The target is a uracil-DNA glycosylase-like domain-containing protein from Mucilaginibacter.

Target sequence: MTKKAFKPIIDSSARILILGSMPGEQSLTEQQYYANKRNAFWQIMFDVFNAGKHLTDYQDKTNLLRRNDIGLWDVFASCEREGSLDVNIRNGMVNDFETLFKTHPQIRLILFNGSTSYKSFKKQMALTSDMLYGVMPSTSPANTVAYQIKLTAWSAALKQF

Starting minibinder: MSEEKMTITLKEFQELLESFMEIMKANGFDIKFVEFSGDKIKLSFIIKSKETGITVRMDALFNKDGTVDVHITIKN

The predicted pose of the binder on its target:
């Protein structure tokens, strides 16, 4: 069954682009980035940018990212996959990053949410010498690394740019 | 080349990392690369001065007992 990813959440002022591989099943069902409550992504964003204060409304969540010059997208525009595991991704079509970078010239840092997004992006795009990147511990509930370790890595990358 | 090694708590590492990054940024260093490795639960930073070319590498290995092995390498 072909799955389609979302449009990016990004303003022209974005300095940091965060890339996953493809939305999970809960995210596709709800049409929201990182909708699975066990995914650490939003908790990390609240801890880094909102003093730990939880936001419930999705538009408040996405506005938090926009105010902090953070864009969201995924590497794949569409793929075939059973379930939500990145290992099951097949026949993926990659998003048009050339156009994104042309229209968002202030992006200086790309943060890959897990190694799959990094590996998939690198197959299609060469990073320029002016672009910085980080391969972050995946926020997926499948990643059993302790939350505080994930937060330490994400916080360091997000706060230094 | 200089090296520094230490074993500290996770809380101490978080404080060290925050101070270290502030000092590096104030001295004209930019983060070149950040990588997390799930194999050993390891976080690696490569930080470089645009002006001098000096490279600083920090490797943090997160241990099961709640400590962090930190290895800092400076290459001129």
């Amino acid at each position: 069954m072909t799955k389609k990813a979302f449009k990016p959440i990004i303003d022209s002022s974005a300095r940091i682009l965060i890339l996953g591989s493809m939305p999970g099943e809960q995210s596709l069902t709800e049409q929201q980035y990182y909708a699975n409550k066990r995914n650490a992504f939003w908790q990390i964003m609240f801890d880094v940018f909102n003093a730990g204060k939880h936001l419930t409304d999705y538009q408040d969540k996405t506005n938090l990212l926009r105010r902090n010059d953070i864009g969201l997208w995924d590497v794949f525009a569409s793929c075939e996959r059973e379930g939500s595991l990145d290992v099951n991704i097949r026949n993926g079509m990659v998003n048009d990053f050339e156009t994104l970078f042309k229209t968002h010239p202030q992006i200086r840092l790309i943060l890959f949410n897990g190694s799959t997004s990094y590996k998939s992006f690198k197959k299609q795009m060469a990073l320029t010498s002016d672009m910085l990147y980080g391969v972050m511990p995946s926020t997926s509930p499948a990643n059993t690394v302790a939350y505080q370790i994930k937060l330490t890595a994400w916080s360091a990358a997000l706060k230094q740019f | 080349m200089s090296e520094e090694k230490m074993t500290i708590t996770l809380k101490e590492f978080q404080e060290l990392l925050e101070s270290f990054m502030e000092i590096m940024k104030a001295n004209g260093f930019d983060i070149k690369f950040v990588e997390f490795s799930g194999d050993k639960i390891k976080l690696s930073f490569i930080i470089k001065s645009k002006e001098t070319g000096i490279t600083v590498r920090m490797d943090a290995l997160f241990n099961k007992d709640g400590t962090v092995d930190v290895h800092i390498t400076i290459k001129n």

Every structure and binding outcome described here is a computational prediction, not a measurement.

The binder's F33, on its second strand, rests against target Y133. Can F33V be regarded as beneficial for predicted engagement of the target? No, it is detrimental, and the starting design remains the incumbent. Valine only grazes target L132. Binder L10 gains contact with target Q148, but binder V34 and F36 lose their backbone hydrogen bonds to target V135, and V34 leaves target M136. Weaker pairing between the strands probably explains the setback.

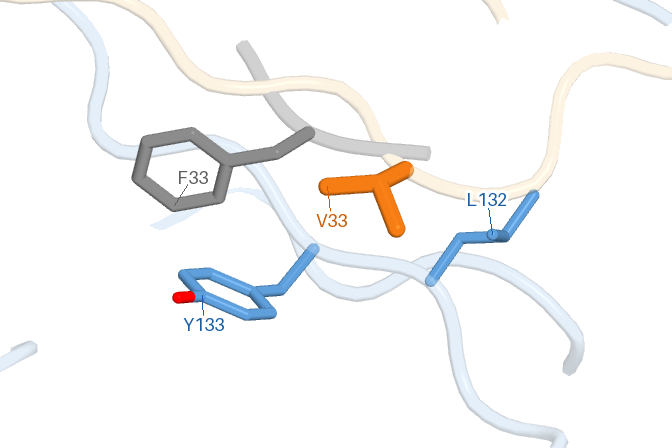
F33V beside target L132 and Y133, with the old side chain gray, the new one orange and target residues blue. In every panel, a dashed line is a polar contact in that particular model; the text follows the consensus of the predictions, so the two can differ.

Binder G38 lies in a loop and has no lasting contact with the target. Which word fits the predicted effect of G38E: beneficial, detrimental or neutral? Beneficial, by a large margin, so this mutant becomes the incumbent. Glutamate lies against target N143 and hydrogen-bonds to it and to the backbone of target S138, while binder E35 gains contact with target V135. A carboxylate on a flexible arm seems well suited to this polar target loop.

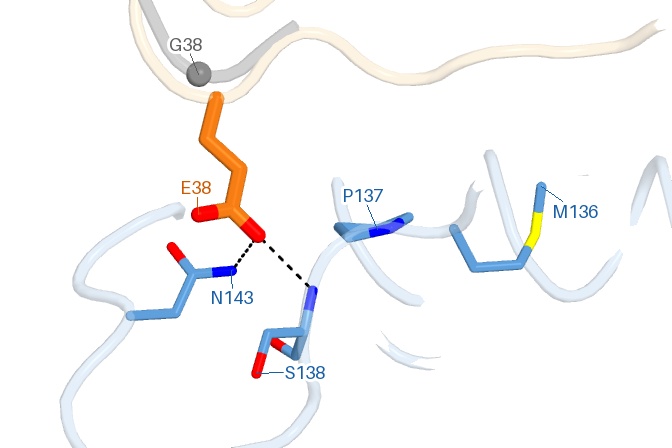
G38E with target M136, P137, S138 and N143.

L10, in the binder's first helix, only brushes target Q148 and T152. With L10Y present, would the binder be predicted to bind more poorly? Yes, much more poorly, and the incumbent stays. Tyrosine settles against target Q148 and I149, and binder K32 gains a hydrogen bond to the backbone of target S129, but binder Q14 loses its bond to Q148. The ring may crowd its polar neighbor out of position.

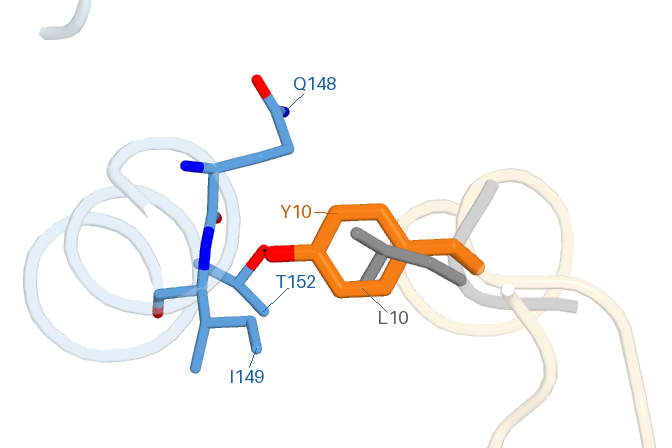
L10Y with target Q148, I149 and T152.

Binder F36, on the second strand, shares a backbone hydrogen bond with target V135 and nestles among target M136, P137, V145 and I149. Can F36H be considered beneficial in the prediction? No, it is strongly detrimental and is dropped. Histidine holds no stable contact, the binder shifts on the target, and binder V34 loses its backbone bond to target Y133. A smaller, polar ring is probably a poor match for this hydrophobic patch.

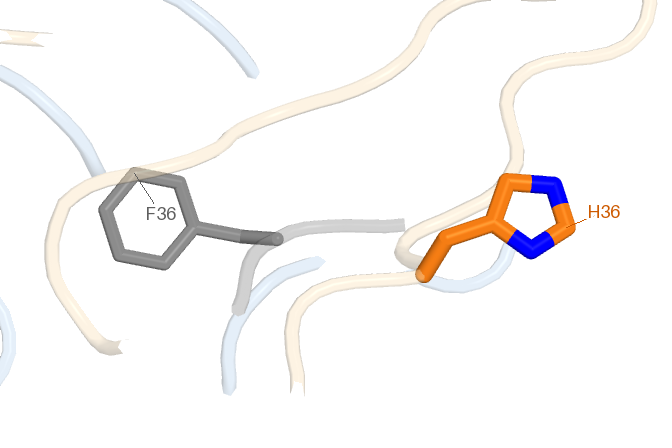
F36H, with the old binder overlaid on the new pose and no target residue near enough to draw.

The incumbent thus keeps F36 against target M136, P137, V145 and I149. Is F36M predicted to be beneficial, detrimental or neutral? Severely detrimental, so phenylalanine stays. Methionine retains the backbone bond to target V135 but leans only on P137, and a new salt bridge from binder E38 to target K119 does not compensate. Being hydrophobic is apparently not enough, as the patch seems to need a broad, nonpolar ring.

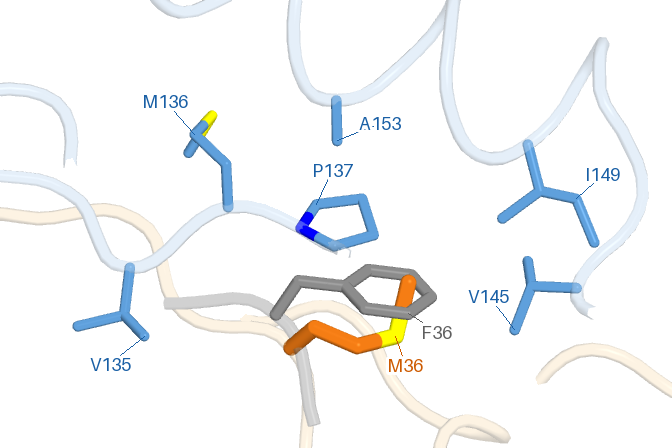
F36M with target V135, M136, P137, V145, I149 and A153.

M21, in the binder's first helix, makes glancing contact with target Q160. Suppose M21L were present: would the modelled binder be a poorer one? No, a better one, and it becomes the incumbent. Leucine merely skims target A156, so the contacts do not explain the gain. Its branched, less flexible side chain may help hold the helix against the rest of the binder.

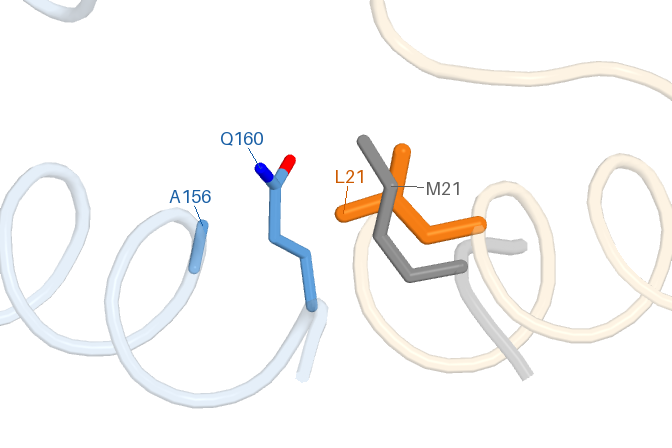
M21L with target A156 and Q160.

Q14, on the same binder helix, hydrogen-bonds to target Q148 and T152 and lies against the latter. Can Q14L be counted as beneficial for predicted binding? No, it is highly detrimental, and the incumbent stands. Leucine still touches T152 but cannot make the hydrogen bonds. Although binder I31 picks up target F161, binder F13, L17 and K25 lose their respective holds on target T152, A156 and Q160. The amide likely anchors the whole helix.

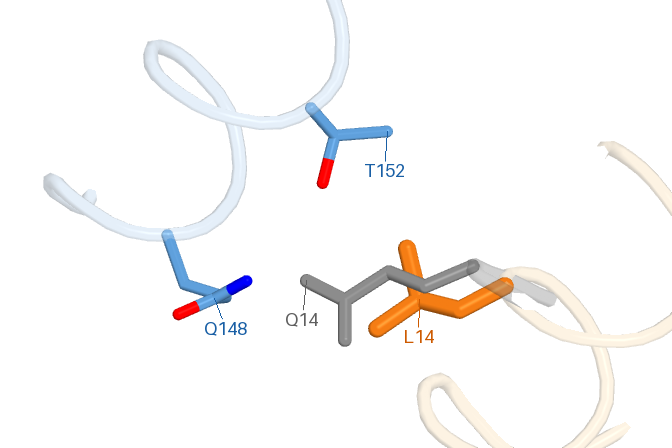
Q14L with target Q148 and T152.

One turn along, binder L17 sits against target A156. Which describes the computed effect of L17I: beneficial, detrimental or neutral? Neutral, so the incumbent is retained. Isoleucine makes only faint contact with A156. The swap preserves size and hydrophobicity, which may matter more here than a close fit to the alanine.

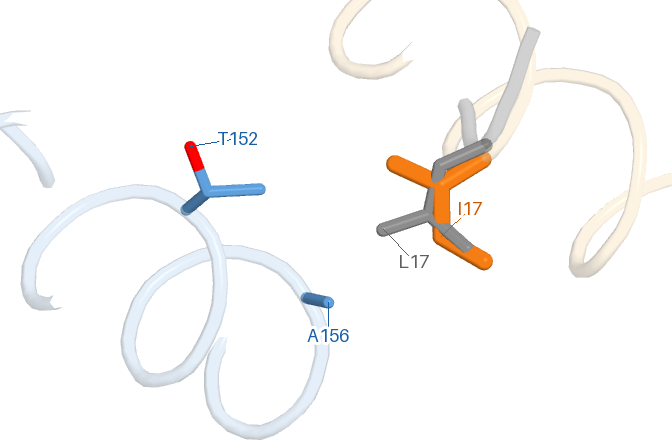
L17I with target T152 and A156.

In the incumbent, binder loop residue E38 touches target P137 and N143 and hydrogen-bonds to N143 and the S138 backbone. Would E38W make a poorer binder in the prediction? Yes, a far poorer one, and it is discarded. Tryptophan rests on N143 but makes neither hydrogen bond, and binder F33 loses contact with target V135. Bulk seems no substitute for well-placed polar atoms.

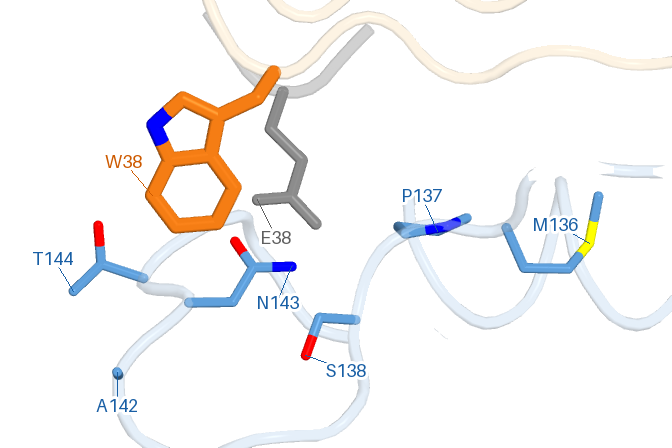
E38W with target M136, P137, S138, A142, N143 and T144.

Binder E38 therefore still links to target S138 and N143. Can E38G, a return to the starting residue, be regarded as beneficial for modelled engagement? No, it is detrimental, so glutamate remains. Glycine has no sustained contact with the target. The reversal supports the inference that the glutamate side chain keeps contributing with L21 in the binder.

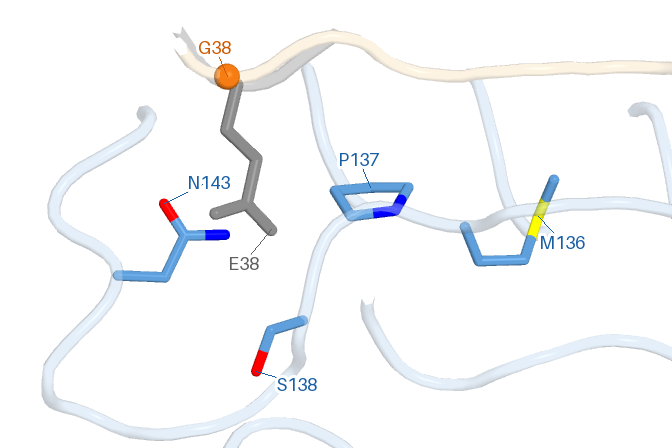
E38G with target M136, P137, S138 and N143.

The binder's helical L21 lightly touches target A156. Is the predicted effect of L21E beneficial, detrimental or neutral? Detrimental, and heavily so, leaving the incumbent in place. Glutamate just grazes target K159 and Q160, with no salt bridge to the lysine. Binder Q14 loses its close fit to target T152, and binder L17 and F33 part from target A156 and Y118, respectively. A charge where methionine and leucine are tolerated probably unsettles the helix.

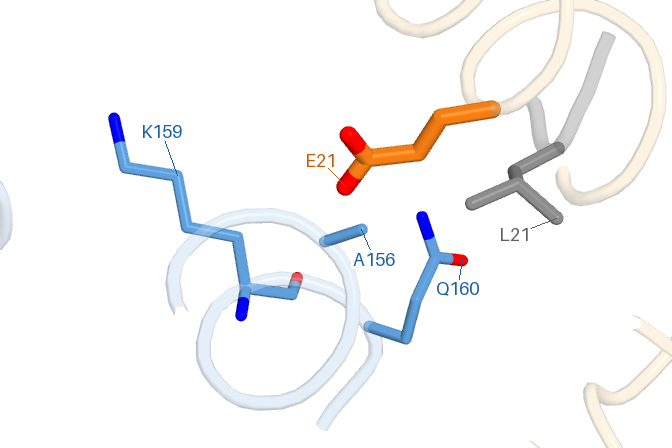
L21E with target A156, K159 and Q160.

Binder E38 lies by target P137, hydrogen-bonded to target S138 and N143. Suppose it were replaced in the swap E38Y: would predicted binding be poorer? Yes, much poorer, and the mutant is set aside. Tyrosine finds no steady partner despite its hydroxyl. Binder L21 moves closer to target A156, but binder F33 and E35 lose target Y118 and V135, respectively. As with tryptophan, a large ring appears to forfeit the hydrogen bonds and disturb the adjoining strand.

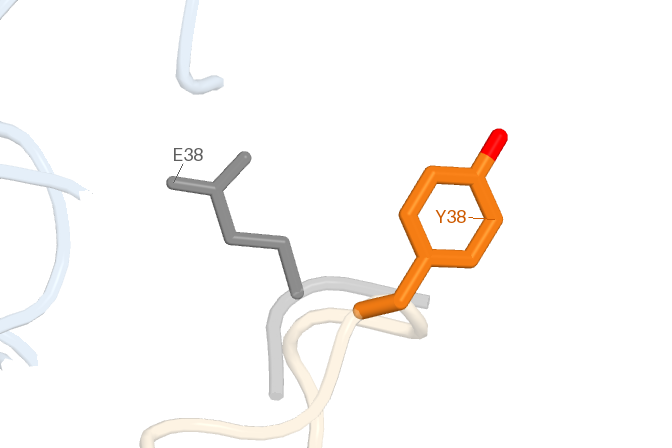
E38Y, with the old binder superimposed on the new pose and no target residue within drawing range.

Binder L10 still only skims target Q148 and T152. Can L10Y be considered beneficial for predicted binding now that the incumbent carries M21L? No, it is again strongly detrimental and is not kept. Tyrosine contacts target I149, while binder Q14 loses its snug contact with target T152. Both tyrosine mutants disturb Q14, which suggests there is little room for a ring here.

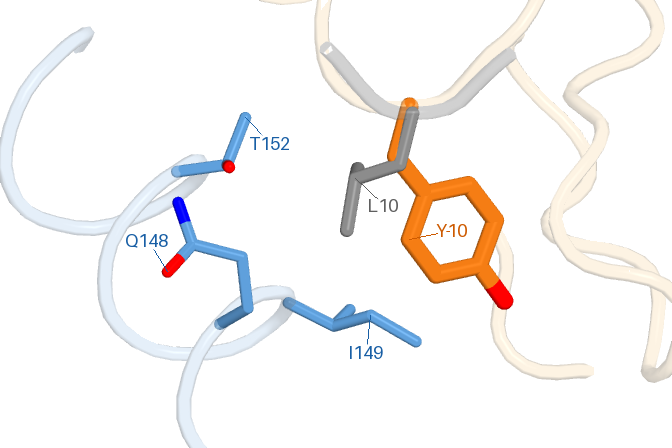
L10Y in the M21L background, with target Q148, I149 and T152.

That leaves binder L10 at the fringe of target Q148 and T152. Which word suits L10P in the prediction: beneficial, detrimental or neutral? Detrimental, by a wide margin, so leucine stays. Proline has no persistent target contact, and binder Q14 loses its hydrogen bonds to both Q148 and T152. Proline lacks a backbone NH and may distort the helix that presents Q14.

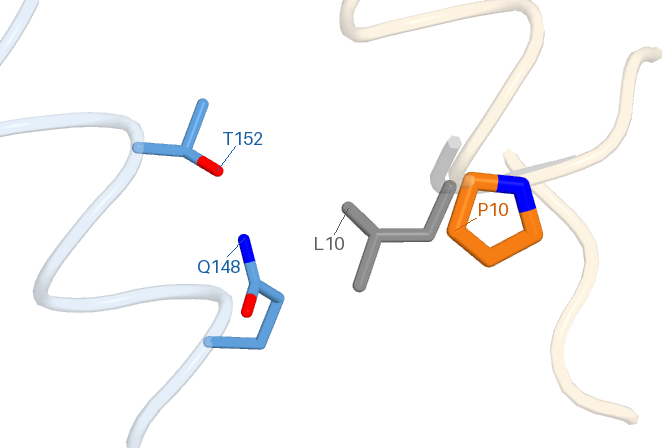
L10P with target Q148 and T152.

In the incumbent, the binder's strand residue F33 lies against target Y118, Y133 and V135. With F33P, would the binder be expected to bind more poorly? Yes, far more poorly, and the swap is rejected. Proline keeps only the contact with Y133. Its constrained backbone is generally ill suited to a strand, which may matter more than the lost contacts.

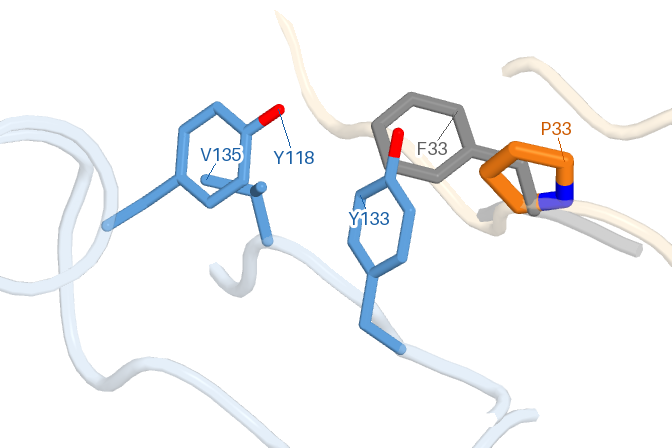
F33P with target Y118, Y133 and V135.

Binder F33 thus still spans target Y118, Y133 and V135. Can F33T be regarded as beneficial for predicted engagement? Yes, it is beneficial, and this mutant becomes the incumbent. Threonine also touches only Y133, and binder L17 leaves target A156. However, binder I31 and V34 gain contact with target F161, and binder E35 hydrogen-bonds to Y133. Threonine may let the strand settle more favorably. Shape alone is an incomplete explanation, since the similarly branched valine fared worse, albeit in the starting design.

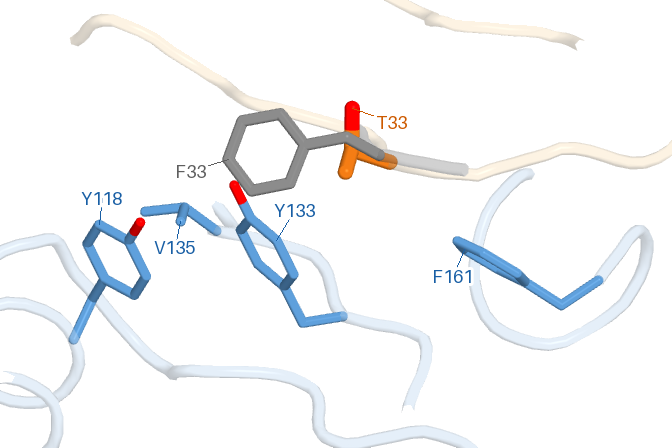
F33T with target Y118, Y133, V135 and F161.

The best design overall carries G38E, M21L and F33T. It is predicted to bind far better than the starting design, with a confidently modelled interface.

Final sequence: MSEEKMTITLKEFQELLESFLEIMKANGFDIKTVEFSEDKIKLSFIIKSKETGITVRMDALFNKDGTVDVHITIKN

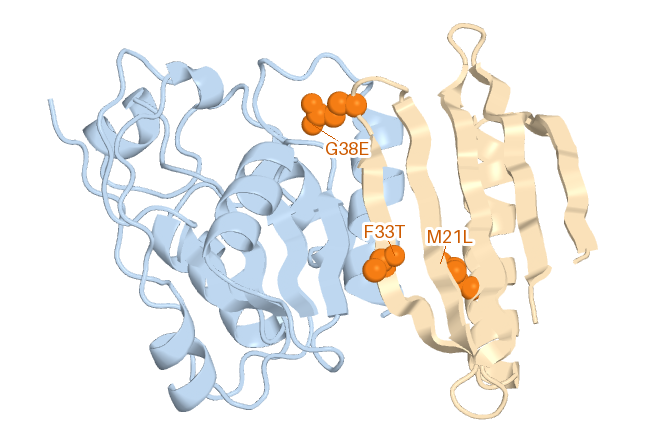
The final complex, with the target pale blue, the binder pale orange and the side chains that differ from the start as orange spheres.

For this target, the predictions favor a binder strand whose V34 and F36 pair through the backbone with target V135, with a phenylalanine at 36 covering target M136, P137, V145 and I149. They favor glutamate at binder position 38 for target S138 and N143, and glutamine at 14 for target Q148 and T152. Binder F13, I41, L43, F45 and F62 supply hydrophobic contacts along target V145, I149, T152, A153 and A156, though none was varied. In the binder's helix, leucine is preferred at 10 and 21, and leucine or isoleucine serves at 17, while threonine does best at strand position 33.

The predictions disfavor proline at binder positions 10 and 33, tyrosine at 10, leucine at 14, glutamate at 21, histidine or methionine at 36, and glycine or large rings at 38. Valine at 33 is also unfavorable in the starting design. A new contact appears to be worth little if it costs the strand pairing or the hydrogen bonds of binder Q14 and E38.